# Exploring a minibinder's interface with a hydrogenase maturation protease

The target is a bacterial hydrogenase maturation protease: MIFEEQLRGGVSAPPRKILILGVGNLLLKDDGFGVHLINSLKDTAFPPNITLLEAGTVSHQLIPLLRETDHLIVVDVVEAGDMPGSLFRFSPDDMNFPSEQKASLHQISLIDVLRMAELTGSRPKTVIIGVQPKDVSSWSLEMSEELKAVLPRVRELIFEELKKLGASS

The starting design is an 86-residue minibinder: QLREALDSSSSDLREQAVQQLEDQAEFIRLYKASGSLTAAQRAAFKNLRKILRKGMDSPLFRAVFEQLDPETRDVIEEFVDEDDDE

The site is built largely from target loops. The binder's first helix lies along target Leu26, Leu27 and Thr57, and hydrogen bonds to Asn39 and Glu54. Its second helix reaches target Leu105, Ile108 and Trp139, while its third covers Leu27 and the stretch from Trp139 to Leu141.

Every complex here is a model, and every binding outcome is a prediction drawn from those models. Each variant is compared with the parent sequence, meaning the best design up to that point.

## 1. For binding, is the N47E/F61E variant an upgrade or a downgrade?

A large downgrade is predicted. Binder Asn47 only grazes target Ala103, and Glu47 makes no lasting contact. In the third helix, Glu61 still lies against target Trp139, but puts a carboxylate where an aromatic ring was. Partly burying that charge is a plausible cost, though the replacements are not tested separately.

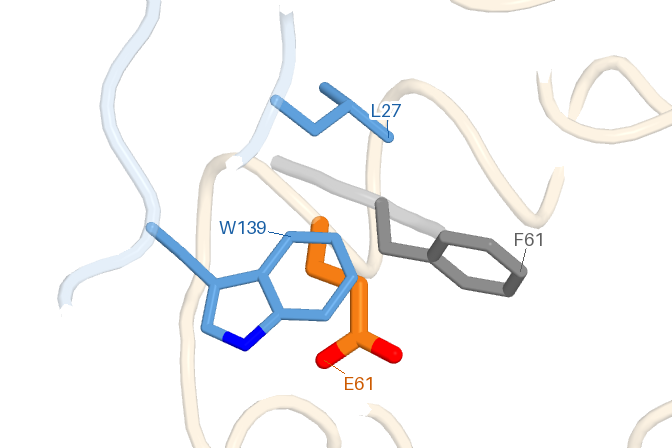
F61E beside target Leu27 and Trp139, with the old side chain in gray, the new one in orange and target residues in blue. Throughout, dashed lines are the polar contacts of just the one model drawn; the text counts only contacts that most of the models share.

## 2. Would Q16W/Y31H make a stronger or a weaker candidate?

Weaker, the model suggests. Binder Trp16 packs against target Leu26, Val35, Glu54 and Ala55, but gives up glutamine's hydrogen bonds to Asn39 and Glu54. Binder His31 also loses tyrosine's hydrogen bond to target His60. The added packing apparently does not repay the polar losses.

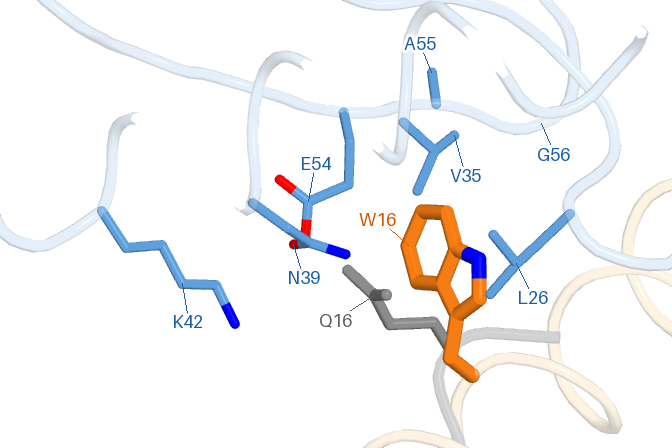
Q16W among target Leu26, Val35, Asn39 and Glu54.

## 3. With L13I, Q16Y, E26K and L60E, does binding drop?

Yes, predicted binding drops sharply. The model cannot place this binder reliably, so there are no new contacts to read. In the parent sequence, Leu13, Gln16 and Leu60 all engage the target while Glu26 does not, which makes those three the likelier sources of trouble.

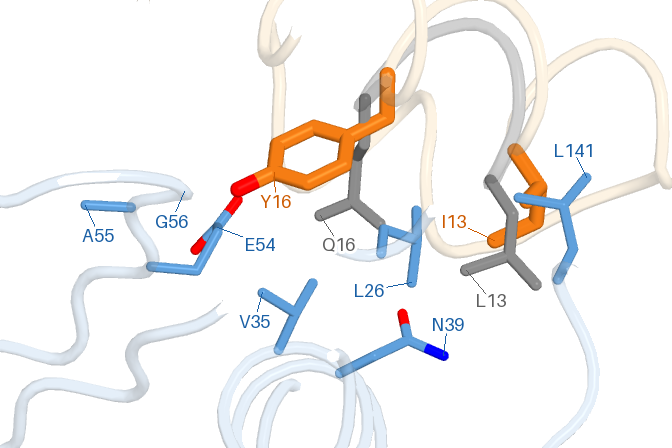
Q16Y and L13I with target Leu26, Asn39, Glu54 and Leu141.

## 4. Can we make Q20F and A39M without losing binding?

No, binding likely drops. Binder Gln20 hydrogen bonds to the backbone of target Gly24 and Leu26. Phe20 rests on Asn25 and Gly56 instead, and its ring may be an awkward fit for this polar loop. Binder position 39 goes from brushing target Ser99 to no stable contact.

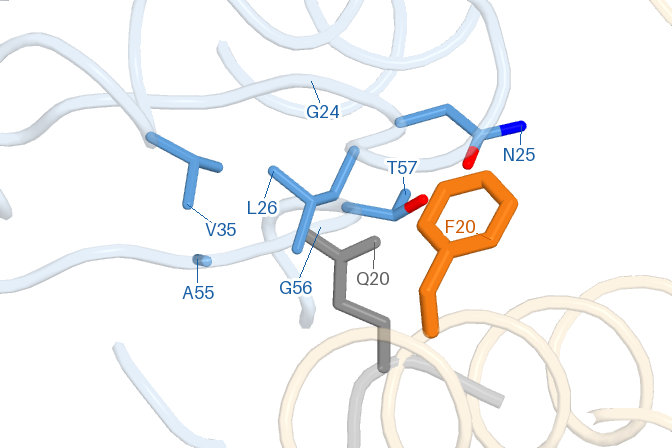
Q20F near target Gly24, Asn25, Leu26 and Gly56.

## 5. How would binding shift with F27E and A40L?

It would probably strengthen. In the second helix, Ala40 scarcely reaches target Ile108, whereas the longer Leu40 packs against Phe97. Nearby binder Ala44 also settles onto target Ala103. Glu27 gives up phenylalanine's packing on target Thr57 and Leu105, and only skims Thr57 and Ser59.

The new hydrophobic contact is the easier explanation, although neither replacement is isolated. Both enter the parent sequence.

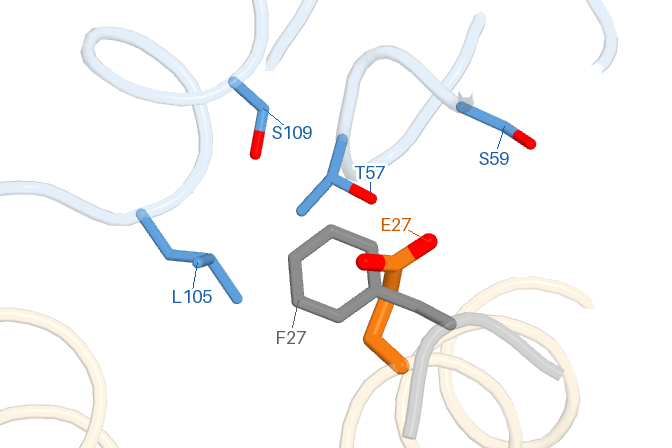
F27E with target Thr57, Ser59, Leu105 and Ser109.

## 6. Is the Q16W/L40F variant an upgrade or a downgrade?

A steep downgrade in the model, and the binder shifts on the target. Trp16 again forfeits the hydrogen bonds to target Asn39 and Glu54. Phe40 leaves target Phe97 for Glu100, Ala103 and Ile108, while binder Gln20 loses its bonds to the target backbone. Two larger rings may be more than the original pose can accommodate.

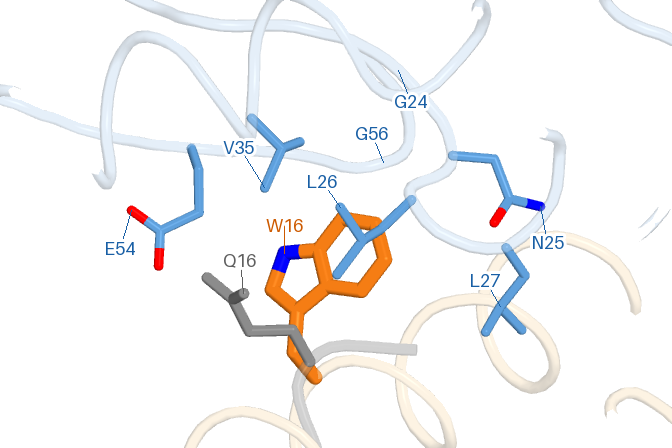
Q16W beside target Asn25, Leu26 and Glu54.

## 7. Would Q20T/K54A be a stronger or a weaker candidate?

Neither; the prediction is about the same. Binder Thr20 packs against target Asn25 without glutamine's backbone hydrogen bonds, and binder Leu21, Asp23 and Glu27 pick up contacts with target Leu27 or Thr57. Position 54 only brushes target Trp139 either way. The bonds from Gln20 thus look dispensable, perhaps because a small residue lets the helix pack closer. The parent sequence stays.

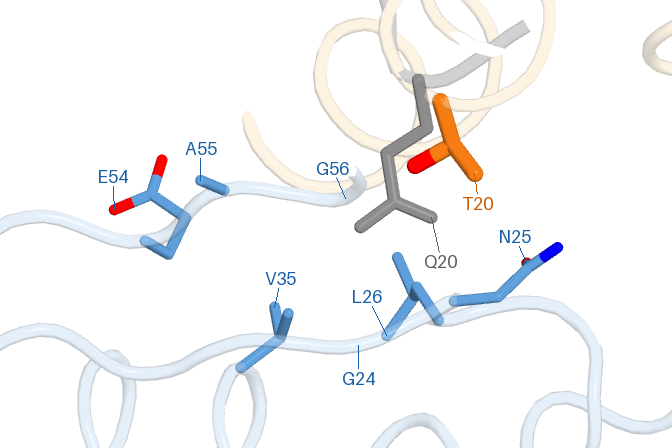
Q20T near target Gly24, Asn25, Leu26 and Gly56.

## 8. With D12E, Q20T, D23G and Q41E, does binding drop?

No, predicted binding climbs. Binder Asp12 has no steady partner, but Glu12, one carbon longer, forms a salt bridge with target Lys42. Thr20 sits on target Asn25 and Gly56, Gly23 grazes Thr57, and binder Leu21 gains packing on target Leu27. Glu41 looks less helpful, trading a hydrogen bond to target Asp112 for a like-charge encounter.

The salt bridge is an appealing explanation, but the gain belongs to the set. All four replacements are carried forward.

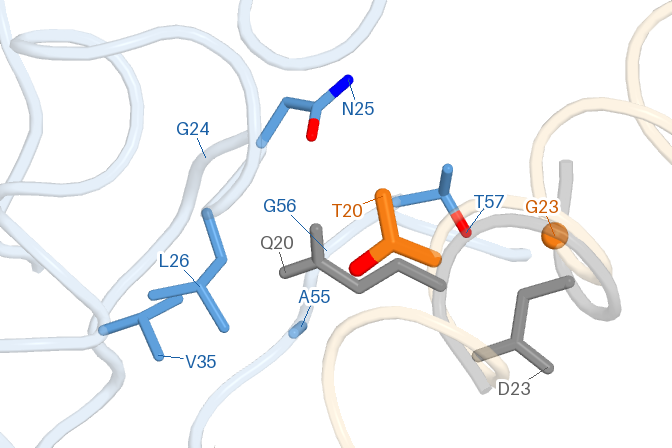
Q20T and D23G with target Asn25, Gly56 and Thr57.

## 9. Can we make E41D and I51L without losing binding?

Yes, binding is expected to hold steady. Binder Asp41 still puts a negative charge near target Asp112. Leu51 keeps the packing on target Leu28 and the backbone hydrogen bond to Trp139, while leaning toward Ser137. The chemistry changes little, and neither replacement is kept.

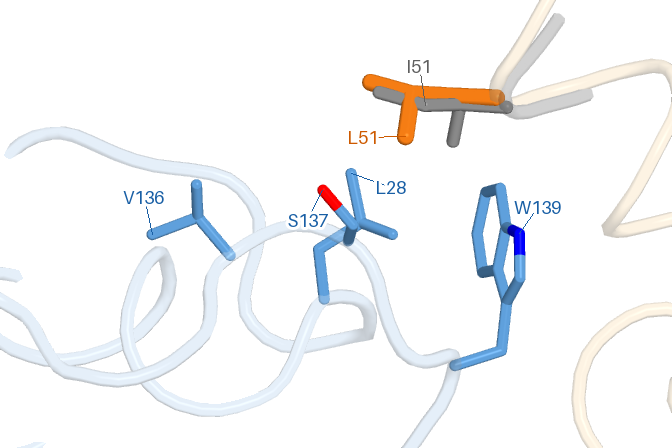
I51L among target Leu28, Ser137 and Trp139.

## 10. How would binding shift with Q24E and L60W?

It would likely weaken a great deal. Locally, both look productive: binder Glu24 hydrogen bonds to target Asn25, and Trp60 retains leucine's partners while adding packing and a hydrogen bond to the backbone of target Trp139.

Yet binder Lys54, Ser58 and Val64 lose their hold on target Ser137, Trp139 and Leu27, respectively. The bulky indole may be prying its neighbors away.

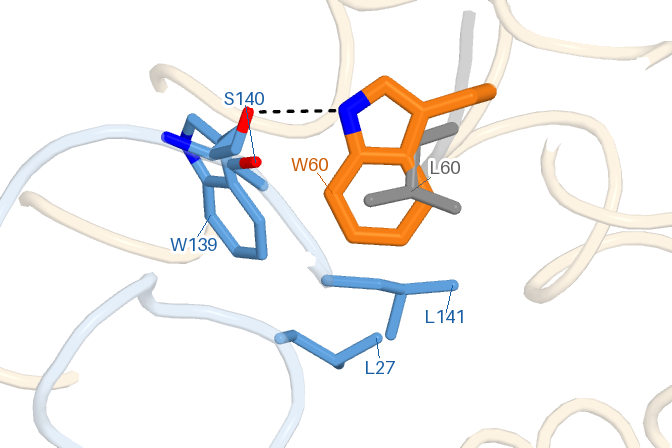
L60W against target Leu27, Trp139, Ser140 and Leu141.

## 11. Is the E12D/L60E variant an upgrade or a downgrade?

A predicted downgrade. Shortening binder Glu12 removes the salt bridge to target Lys42. Glu60 keeps contact with target Ser140 but loses Leu27 and Leu141, whose hydrocarbon side chains are poor company for a charge. Either loss could contribute.

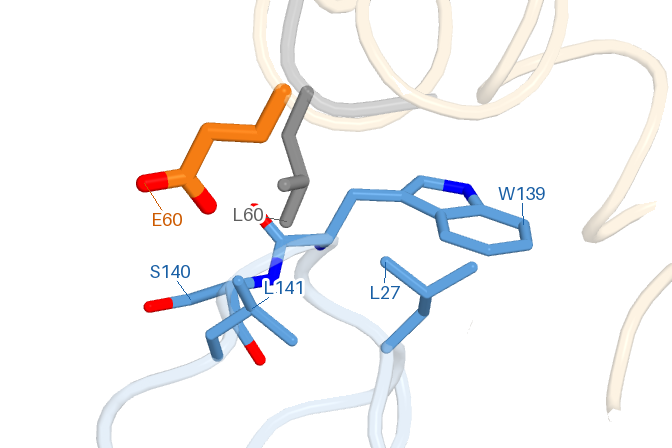
L60E with target Leu27, Ser140 and Leu141.

## 12. Would L13I/Q16Y/T20Q/L21F be a stronger or a weaker candidate?

Weaker, by the model's estimate. Binder Tyr16 exchanges the hydrogen bonds to target Asn39 and Glu54 for one to the Gly24 backbone. Ile13 moves from target Leu26 to Leu141, Gln20 bonds to the backbone of Gly56, and Phe21 adds contact with Trp139. Binder Val64 loses target Leu27.

Blame is hard to assign, but every variant so far with a ring at position 16 has fared worse.

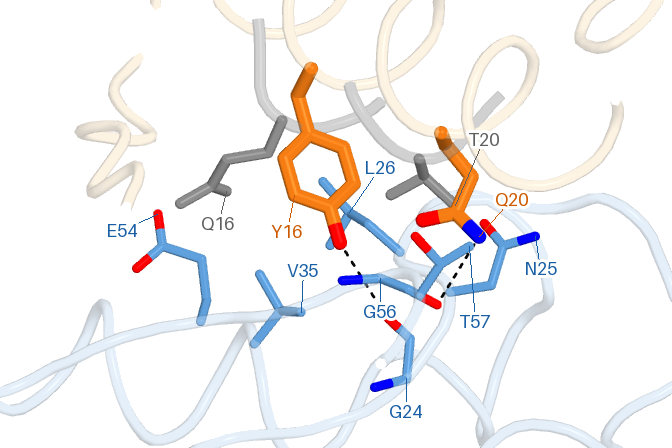
Q16Y and T20Q near target Gly24, Leu26, Glu54 and Gly56.

## 13. With L13M and F45Y, does binding drop?

No, predicted binding holds steady. Binder Met13 swaps firm packing on target Leu26 for light touches spread across Leu26, His36, Asn39 and Leu141. Tyr45 meets target Leu105 just as phenylalanine does. Both positions seem to tolerate a similar side chain, and the parent sequence is unchanged.

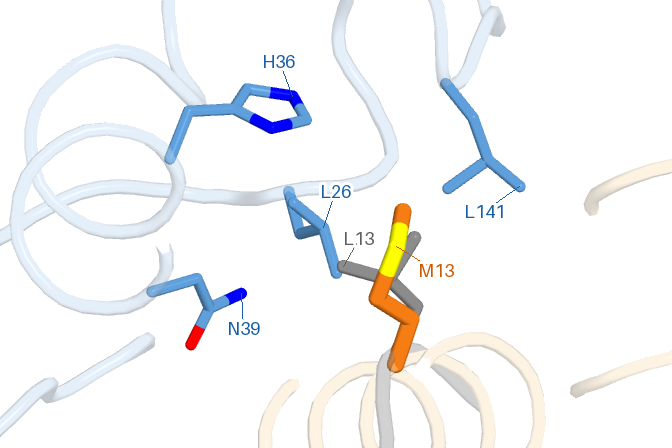
L13M among target Leu26, His36, Asn39 and Leu141.

## 14. Can we make Q24I and L52F without losing binding?

Yes, the model expects little change. Binder Ile24 turns a glancing contact with target Thr57 into packing, and Phe52 takes over leucine's place on target Trp139. Gains elsewhere, including a hydrogen bond from binder Glu27 to target Ser109, may be offset by losses at target Ala103 and the Ser137 backbone. The pair is not adopted.

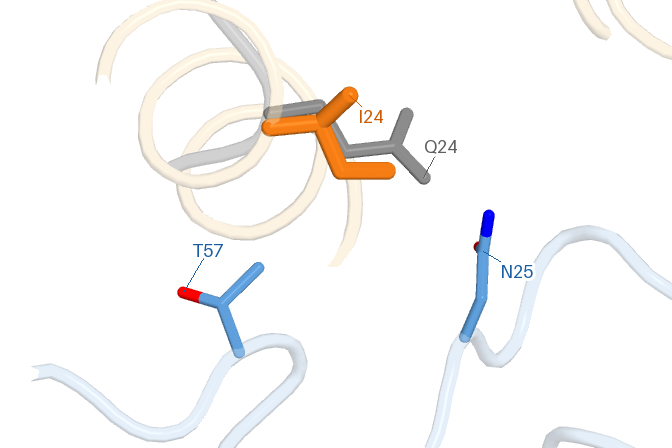
Q24I beside target Asn25 and Thr57.

## 15. How would binding shift with G23K, Q24Y, A43F and G55M?

It would likely weaken substantially, and the binder adopts a different pose. There, Lys23 forms a salt bridge with target Glu54, Tyr24 meets Thr57, Phe43 meets Ser109, and Met55 lies on Leu27 and Trp139. All four replace smaller residues that only skim the target, so the added bulk may prevent the original fit.

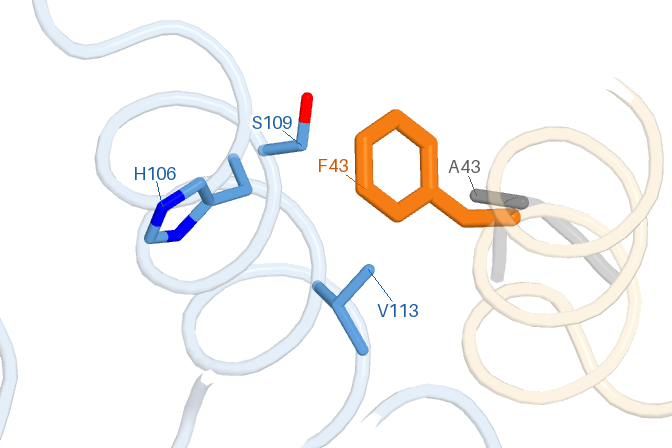
A43F near target His106, Ser109 and Val113, with the old binder laid onto the new pose.

## 16. Is the A33E/A39P variant an upgrade or a downgrade?

Neither; the prediction is a sideways move. Neither binder position has a stable target contact before or after, which probably explains why even a charge and a proline pass unnoticed. They are not kept.

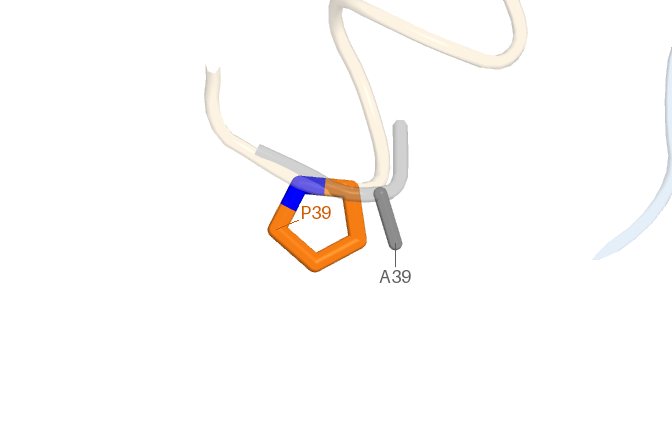
A39P, with no target residue close enough to be drawn.

## 17. Would A39P/N47R be a stronger or a weaker candidate?

Neither; it looks equivalent in the model. Binder Pro39 again stays clear of the target. Arg47 reaches farther than asparagine, packing against target Lys102 and hydrogen bonding to the Ala103 backbone. Binder Ala44 loses its packing on that same alanine, so the effects may cancel. The parent sequence stands.

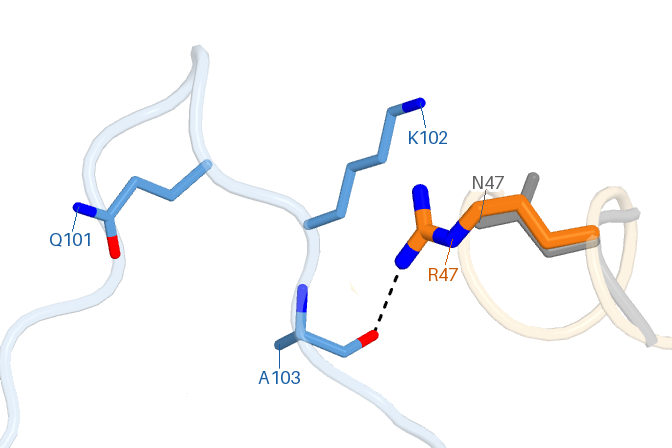
N47R along target Gln101, Lys102 and Ala103.

## 18. With N47R and K54E, does binding drop?

No, it is predicted to stay level. Binder Arg47 again bonds to the backbone of target Ala103 as Ala44 loses contact there. K54E removes the binder's hydrogen bond to the target Ser137 backbone, leaving only a light touch on Trp139. That bond appears expendable here, but the variant offers no reason to switch.

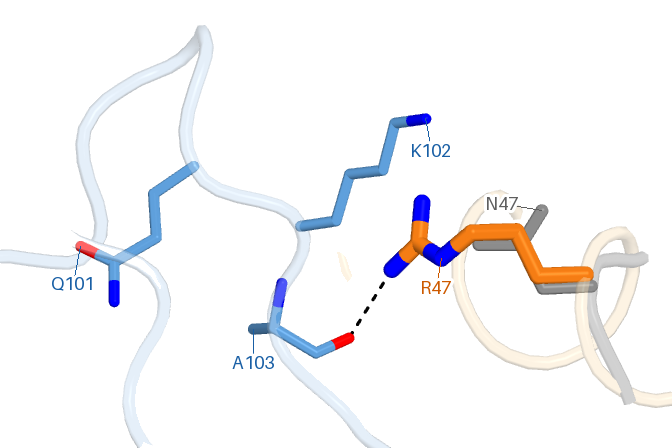
N47R beside target Gln101, Lys102 and Ala103.

## What this target wants from a binder

The best design is variant 8, which carries D12E, Q20T, D23G, F27E, A40L and Q41E. It has a confidently modeled interface and is predicted to bind far better than the starting design.

Its sequence is: QLREALDSSSSELREQAVQTLEGQAEEIRLYKASGSLTALERAAFKNLRKILRKGMDSPLFRAVFEQLDPETRDVIEEFVDEDDDE

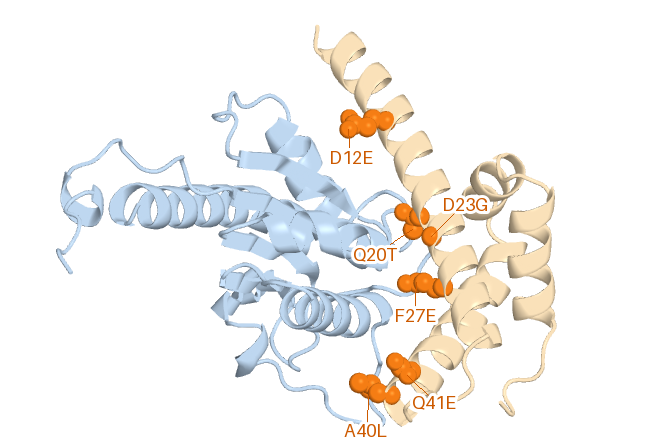
The final complex, with the target in pale blue, the binder in pale orange and the side chains that differ from the start as orange spheres.

Because replacements arrive in groups, advice about single positions is an inference. The predictions favor hydrophobic cover for target Leu27, Leu28, Trp139 and Leu141, supplied by binder Ala17, Leu21, Ile51, Leu52, Leu60, Phe61 and Val64. At the other hydrophobic patch, they favor binder Leu40, Ala44 and an aromatic residue at 45, facing target Phe97, Ala103, Leu105 and Ile108.

On the first helix, they favor polar side chains of the proper reach: Glu12 for target Lys42, and Gln16 for target Asn39 and Glu54. Small residues fit at binder positions 20 and 23, and glutamate is accommodated at 27. Binder positions 33, 39, 47 and 54 appear to offer some freedom.

The predictions argue against a ring at binder position 16 or 20, a negative charge at 60 or 61, and oversized side chains at 40 or 60. Above all, they discourage adding bulk that wins new contacts by disturbing the fit of the surrounding helices.